Designing a minibinder for a helix-turn-helix transcriptional regulator

The target is a helix-turn-helix transcriptional regulator from Verrucomicrobiae, or possibly one domain of it.

Target sequence: MPSAPDNHDAHDYAERIRERLPRRHQELRERCGLSMYALWLKCGVSRDTISRVEGGDTIPGVHVLARLAWGLGVTLEKFFGD

Starting binder sequence: GSDFMSEAEFYVFLLGRAIERQGMSDRDYLRILEREIRDAERRGDRELVEVLRQKYEEVRRRLA

In silico complex, binder last:
Amino acid sequence: MPSAPDNHDAHDYAERIRERLPRRHQELRERCGLSMYALWLKCGVSRDTISRVEGGDTIPGVHVLARLAWGLGVTLEKFFGD
Amino acid sequence: GSDFMSEAEFYVFLLGRAIERQGMSDRDYLRILEREIRDAERRGDRELVEVLRQKYEEVRRRLA
């Protein structure tokens, strides 16, 4: 085991977020009542990028994540379920 | 900043968030990063090694 104080918890956290990201994004967007098109208009992130994120094909960069969170009306903390 | 990040970059980003949530010191953070680097080197995961080393230097600079 790594020597960190709850190191397997940190690893598990990262894996959980990675696995959940596509669905978490979709859930937040639908909760806001936003189509991918509407989110694009609001935050400037292209529809193709949003679709690929929700499909699990790609991981948005940190600045793109920030724009998505802003468009969805959440902090990054809430976006990841922190 | 790229519009996308790699699996390695995302893992290291999330690891940093987990470390902060646990309230670990930067010294403990460096120890974790050293272990992660060794493990990645054993697996031959060159991209993860590179990203981990970049984070290591960032944290190390904070301690200086």
């Amino acid at each position: 085991m790594p020597s960190a104080p709850d190191n397997h918890d940190a690893h598990d956290y990262a894996e959980r977020i990675r696995e959940r990201l596509p669905r978490r994004h979709q859930e937040l967007r639908e909760r806001c009542g936003l189509s991918m098109y509407a989110l694009w208009l609001k935050c400037g992130v292209s529809r193709d990028t949003i679709s690929r994120v929700e499909g699990g094909d790609t991981i948005p960069g940190v600045h793109v994540l920030a724009r998505l969170a802003w468009g969805l009306g959440v902090t990054l903390e809430k976006f990841f379920g922190d | 900043g790229s519009d996308f990040m790699s699996e390695a970059e995302f893992y290291v980003f999330l690891l940093g968030r987990a470390i902060e949530r646990q309230g670990m010191s930067d010294r403990d953070y460096l120890r974790i990063l050293e272990r992660e680097i060794r493990d990645a080197e054993r697996r031959g995961d060159r991209e993860l090694v590179e990203v981990l080393r970049q984070k290591y230097e960032e944290v190390r600079r904070r301690l200086a």

Every structure and binding outcome here comes from a computed prediction, with nothing measured.

Incorporating E7R and F10I into the starting binder is predicted to reduce affinity. In the binder's first helix, E7 forms a salt bridge with target R18, while F10 rests against target I17, R18, L21, I59 and F80. The variant cannot be placed reliably. Charge repulsion or the lost ring could be responsible, and the start remains the current lead.

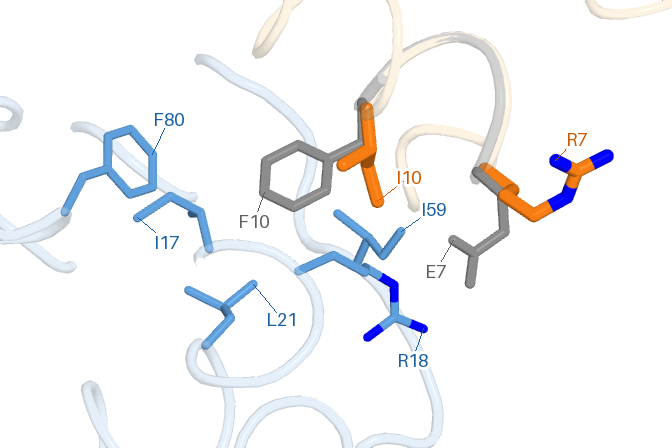
E7R and F10I are overlaid on the earlier pose near target I17, R18, L21, I59 and F80, with old side chains gray, new ones orange and target residues blue. Each close-up shows one of several predicted models, with close polar atoms joined by dashes; the description keeps to bonds found in a majority of the models.

Predicted binding for F10Y alone seems weaker than for the current lead. Again no dependable pose emerges. Tyrosine adds only a hydroxyl, which suggests that this largely hydrophobic patch has little room for a polar group.

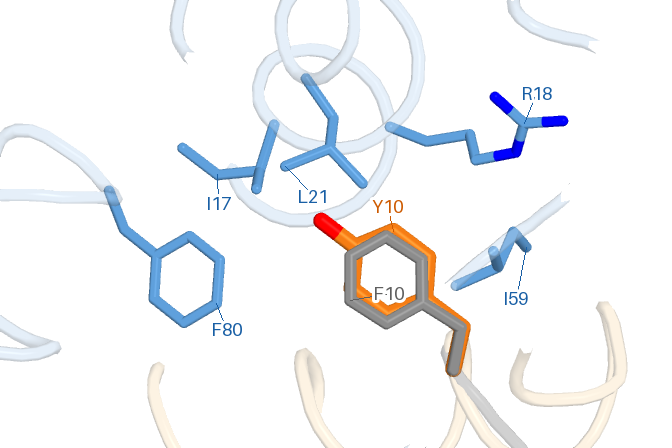
F10Y is overlaid on the earlier pose near target I17, R18, L21, I59 and F80.

For E7F, the prediction is improved binding. The salt bridge disappears, but the ring keeps contact with target R18 and I59 and also reaches H11, A14 and E15. Covering this broader surface, probably including the nonpolar stems of charged side chains, seems worth more than the ion pair. This design becomes the current lead.

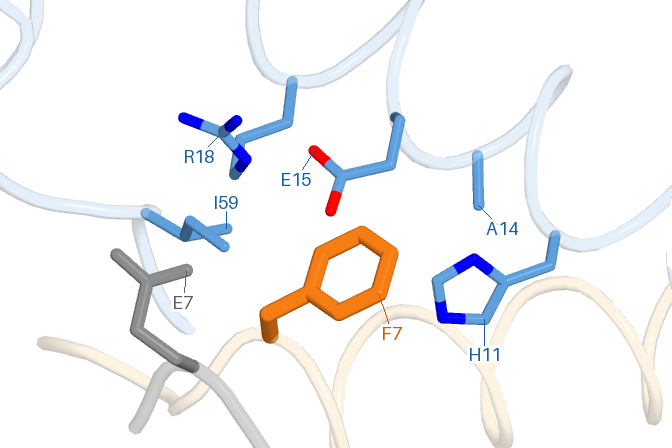
E7F is shown with target H11, A14, E15, R18 and I59.

When F7D is applied, modelled binding weakens sharply. The ring's packing gives way to an uncertain pose. Aspartate could in principle pair with target R18, but it is short, covers little surface and may be repelled by target E15. F7 stays.

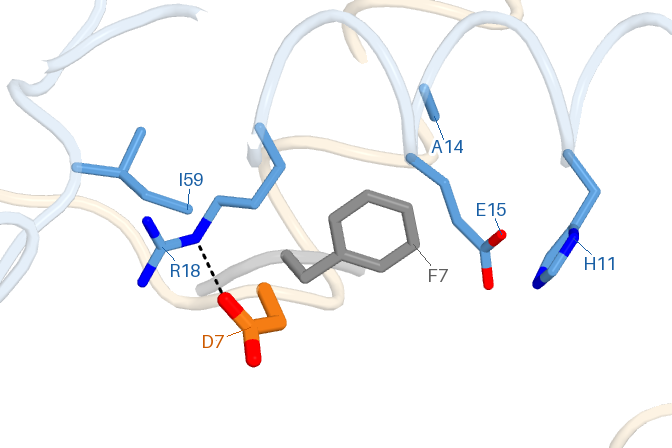
F7D is shown with target H11, A14, E15, R18 and I59.

For predicted binding, Y11R makes little difference. Binder Y11, in the first helix, touches target A10 and H11. Arginine keeps H11 and hydrogen-bonds to target N7, while binder D39 loses its own bond to N7. The changes may roughly cancel, and the current lead stands.

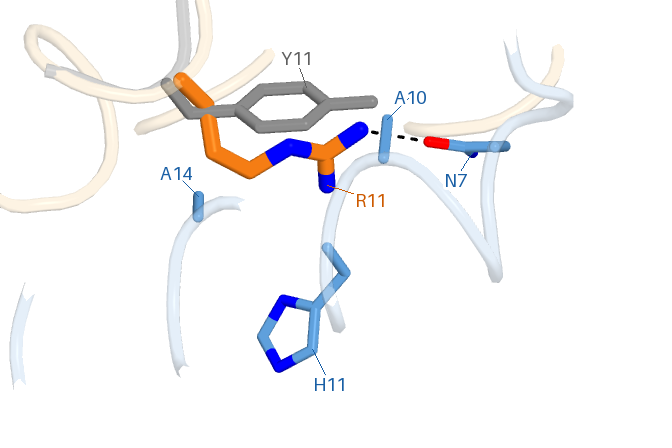
Y11R is shown with target N7, A10, H11 and A14.

Introduced into the binder's second helix, R35M is a predicted setback. Arginine only grazes target A4 and P5, and methionine only grazes N7. Such faint contacts do not explain the result, and the swap is dropped.

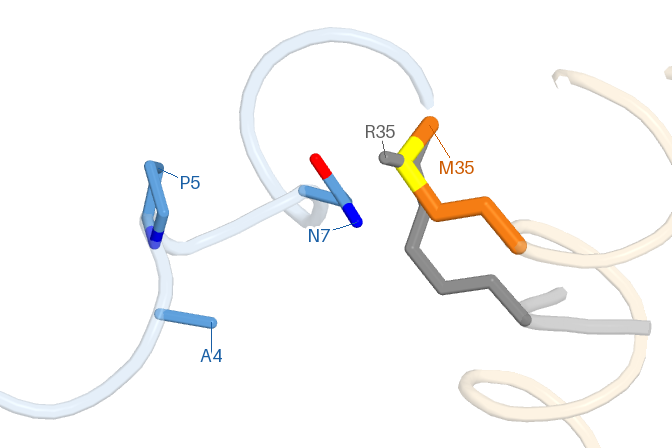
R35M is shown with target A4, P5 and N7.

Incorporating M5P is expected to reduce affinity greatly. M5, in the binder's opening loop, makes a backbone hydrogen bond with target I59 and lies against I59, P60 and G61. Proline has no amide hydrogen and restricts the backbone, so it plausibly disrupts this pairing. No reliable pose is found, and M5 stays.

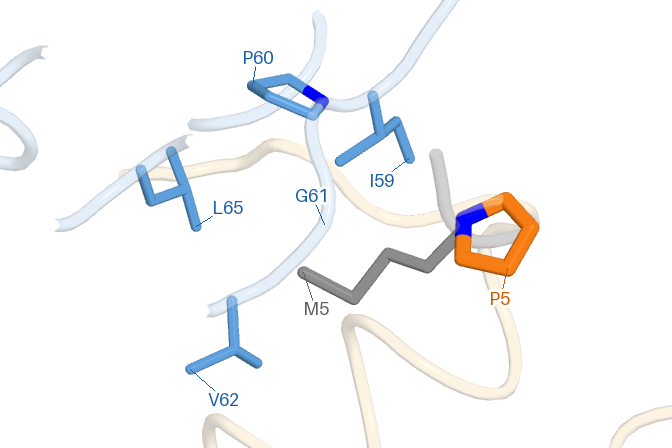
M5P is overlaid on the earlier pose near target I59, P60, G61, V62 and L65.

Computed binding for M5W seems far weaker than for the current lead. Tryptophan can still make backbone hydrogen bonds, yet its pose is also unresolved. The side chain therefore appears to matter too, with slender, flexible methionine fitting where a bulky ring may not.

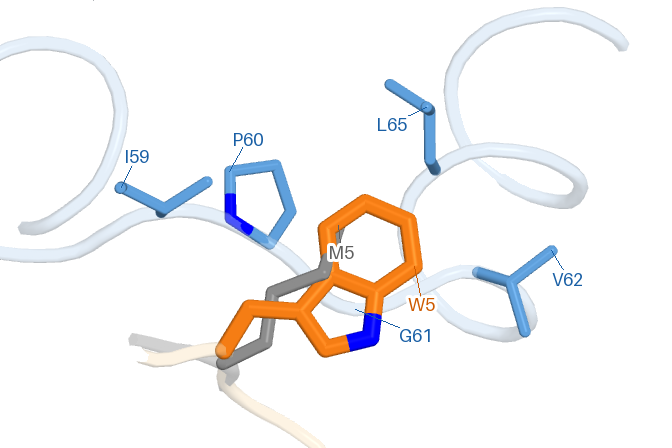
M5W is shown with target I59, P60, G61, V62 and L65.

For D3L with R17E, the prediction is weakened binding. In the opening loop, binder D3 has a backbone bond to target G61, hydrogen-bonds to H63 and touches V64, whereas leucine retains only the backbone bond. In the first helix, binder R17 rests on target L76, whereas glutamate finds no lasting partner. Either loss could matter, and neither swap is kept.

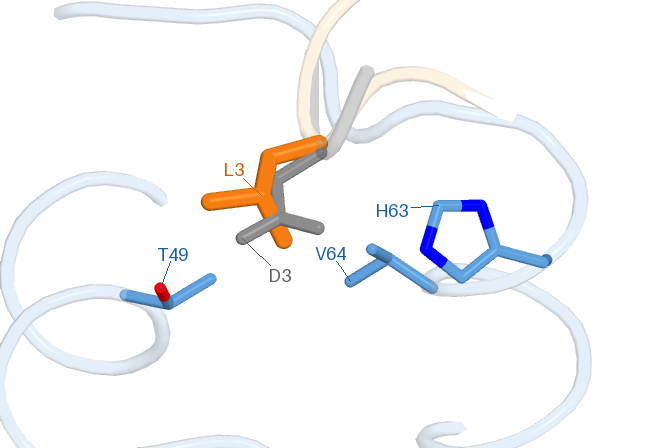
D3L is shown with target T49, H63 and V64.

When R17N is applied alone, modelled binding falls steeply. The contact with target L76 gives way to an unreliable pose. Arginine's length and positive charge probably suit a site where L76 adjoins acidic E77, and neither asparagine nor glutamate offers that combination. R17 stays.

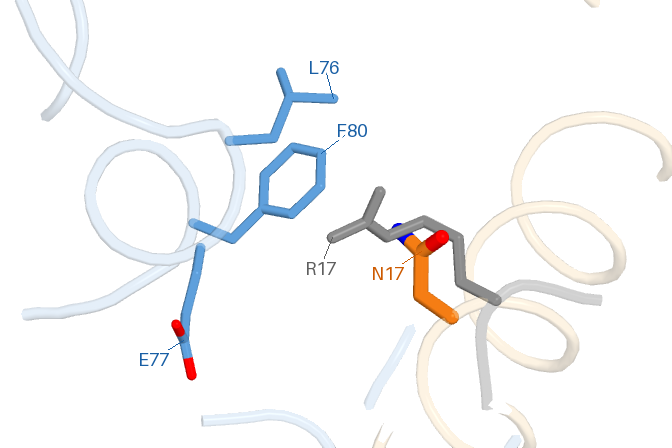
R17N is shown with target L76, E77 and F80.

For predicted binding, F4I is very harmful. Binder F4 lies in the opening loop against target T49, R52 and T58, and with isoleucine the complex cannot be modelled with confidence. Hydrophobicity alone seems insufficient, perhaps because a flat ring spans these residues better than a branched chain. F4 stays.

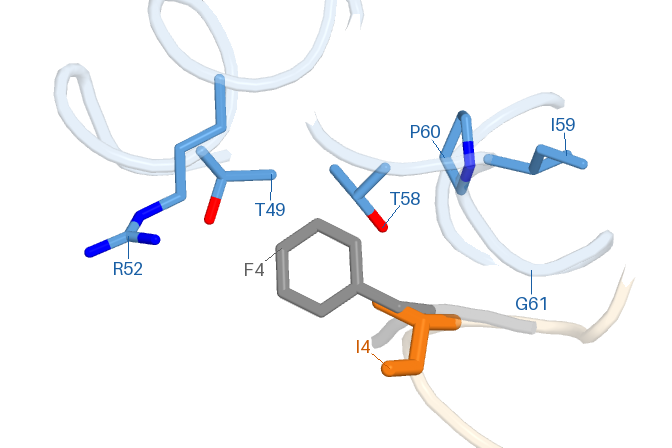
F4I is shown with target T49, R52, T58, I59, P60 and G61.

Introduced together, D3S and R31F are a large predicted setback. Binder D3 engages target G61, H63 and V64, while R31, in the second helix, has no stable partner. The variant's pose is uncertain. Losing the acid is one possible cause, but an exposed phenylalanine could also contribute. Both swaps are dropped.

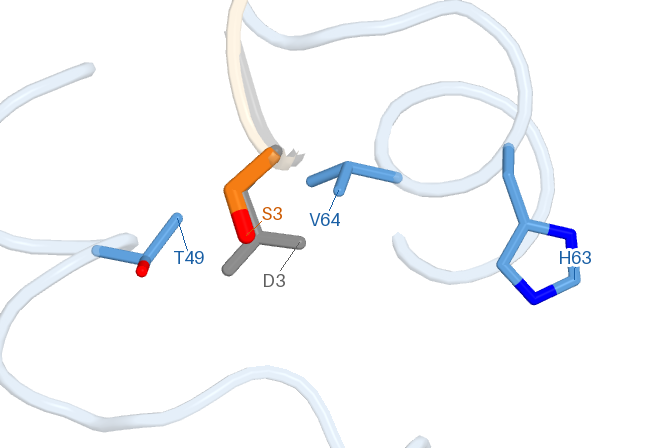
D3S is shown with target T49, H63 and V64.

Incorporating D3Y is predicted to reduce affinity. Tyrosine preserves the backbone bond to target G61 and the contact with V64, but loses the hydrogen bond to H63. Binder F4 also parts from target R52. This position may prefer an acidic hydrogen-bond partner to added bulk, and the current lead stands.

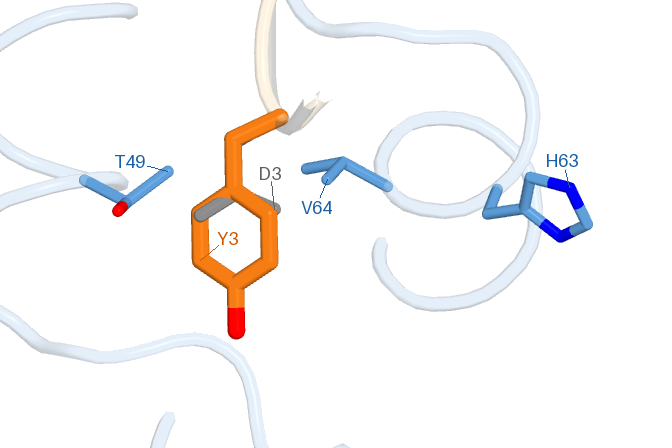
D3Y is shown with target T49, H63 and V64.

Modelled binding for F7W with L14D seems far weaker than for the current lead. Binder F7 covers the patch around target A14 and R18, and L14, along the same helix, touches target A14 and F80. No trustworthy pose remains. The larger ring may crowd its site, or aspartate may bury a charge, but the pair cannot separate these explanations.

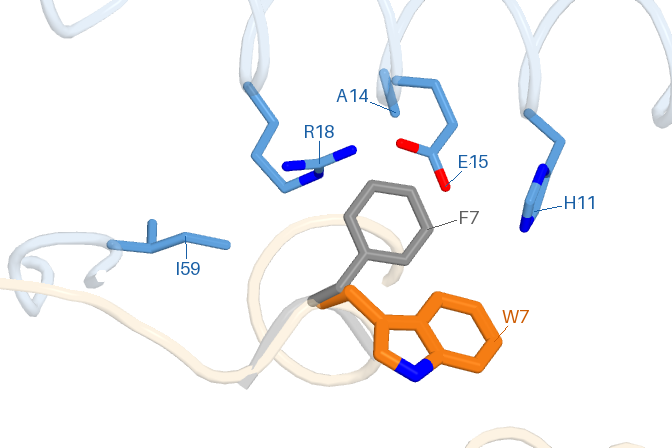
F7W is overlaid on the earlier pose near target H11, A14, E15, R18 and I59.

For D3E with Y11T, the prediction is greatly improved binding. Binder E3 keeps the backbone bond to target G61 but trades H63 and V64 for packing and a hydrogen bond with T49, so the H63 bond appears dispensable. Binder T11 touches target A10 and A14 in place of A10 and H11. Meanwhile, binder L14 gains target Y13 and I17, and binder R43 reaches target H11. A longer acid and a smaller helix residue may let the surfaces settle together, though neither can be credited alone. This design becomes the current lead.

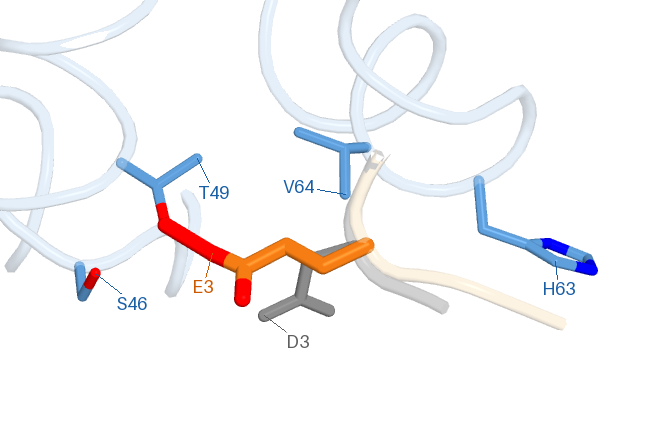
D3E is shown with target S46, T49, H63 and V64.

When D39N is applied, modelled binding strengthens. In the binder's second helix, aspartate merely brushes target H8 and asparagine brushes D9, but nearby binder R43 gains a salt bridge with target D12. Removing a negative charge may ease the approach to this acidic stretch. The swap joins the current lead.

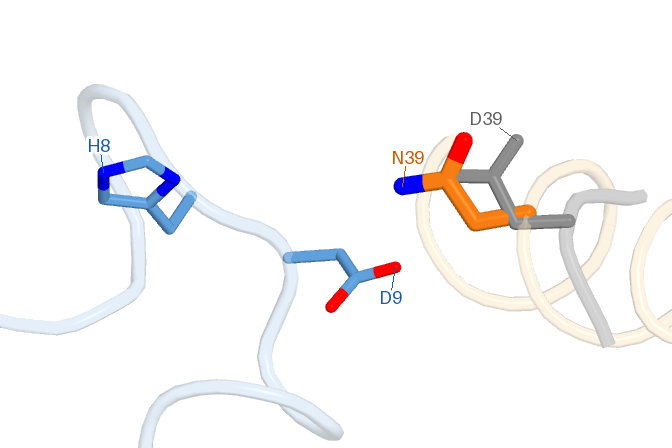
D39N is shown with target H8 and D9.

For predicted binding, D28E is essentially inconsequential. Neither acid holds a target contact from this position in the second helix, although binder L15 gains one with target P5. A conservative swap away from the interface would be expected to matter little, and it is not carried forward.

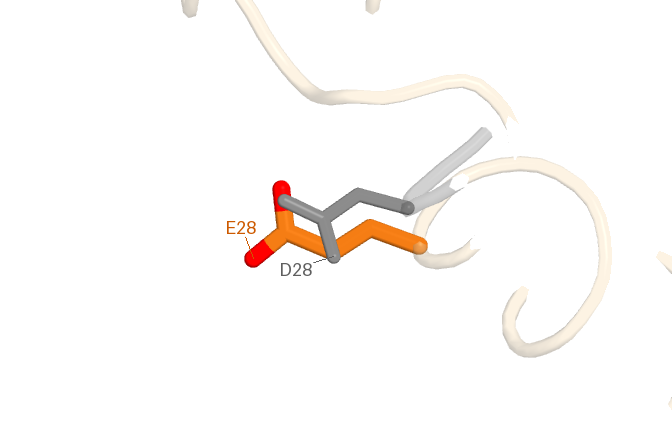
D28E is shown with no target residue close enough to draw.

Introduced together, D45N and V51A are a predicted improvement. Binder loop position 45 only skims target H11 before and after, and position 51, in the third helix, has no steady contact either way. Binder A18 newly touches target P2. Less negative charge might help again, but the contacts offer no clear explanation and neither swap is isolated. Both are kept.

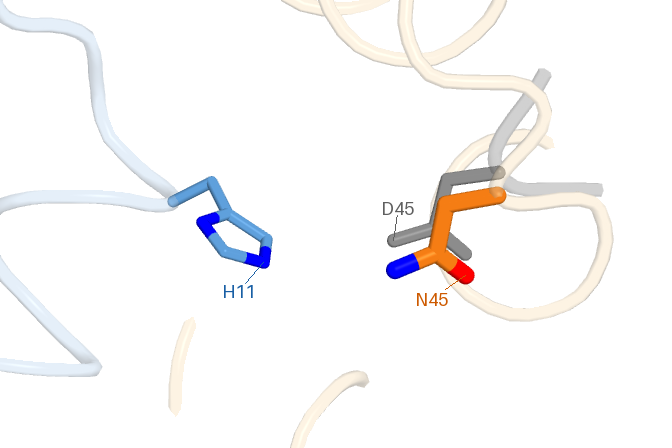
D45N is shown with target H11.

That design is the best overall. It carries D3E, E7F, Y11T, D39N, D45N and V51A, has a confidently modelled interface, and is predicted to bind far better than the start.

Final binder sequence: GSEFMSFAEFTVFLLGRAIERQGMSDRDYLRILEREIRNAERRGNRELVEALRQKYEEVRRRLA

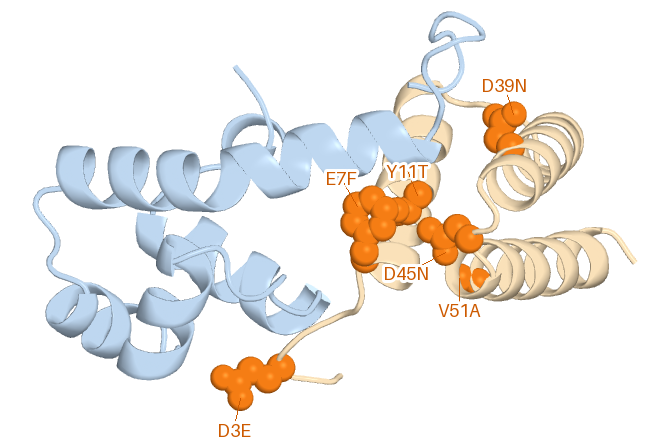
The final complex shows the target in pale blue and the binder in pale orange, with side chains that differ from the start as orange spheres.

The predictions favor a binder whose opening loop pairs its backbone with target I59 and G61. Within that loop, they favor an acid at position 3, with glutamate reaching target T49, phenylalanine at 4 against target R52 and T58, and flexible methionine at 5.

In the binder's first helix, they favor phenylalanine at 7 and 10, covering target A14, I17, R18, I59 and F80 between them. F13 and L14 extend this hydrophobic face, and threonine fits at 11, though it was tested only alongside E3. Long, positive side chains suit the edge, where binder R17 and R21 form salt bridges with target E77 in the final model. Near target D9 and D12, the models favor binder R43 with a neutral residue at 39.

The predictions argue against charge at binder position 7, a hydroxyl on the ring at 10, proline or tryptophan at 5, isoleucine at 4, tyrosine at 3, a short side chain at 17 and, for unclear reasons, methionine at 35.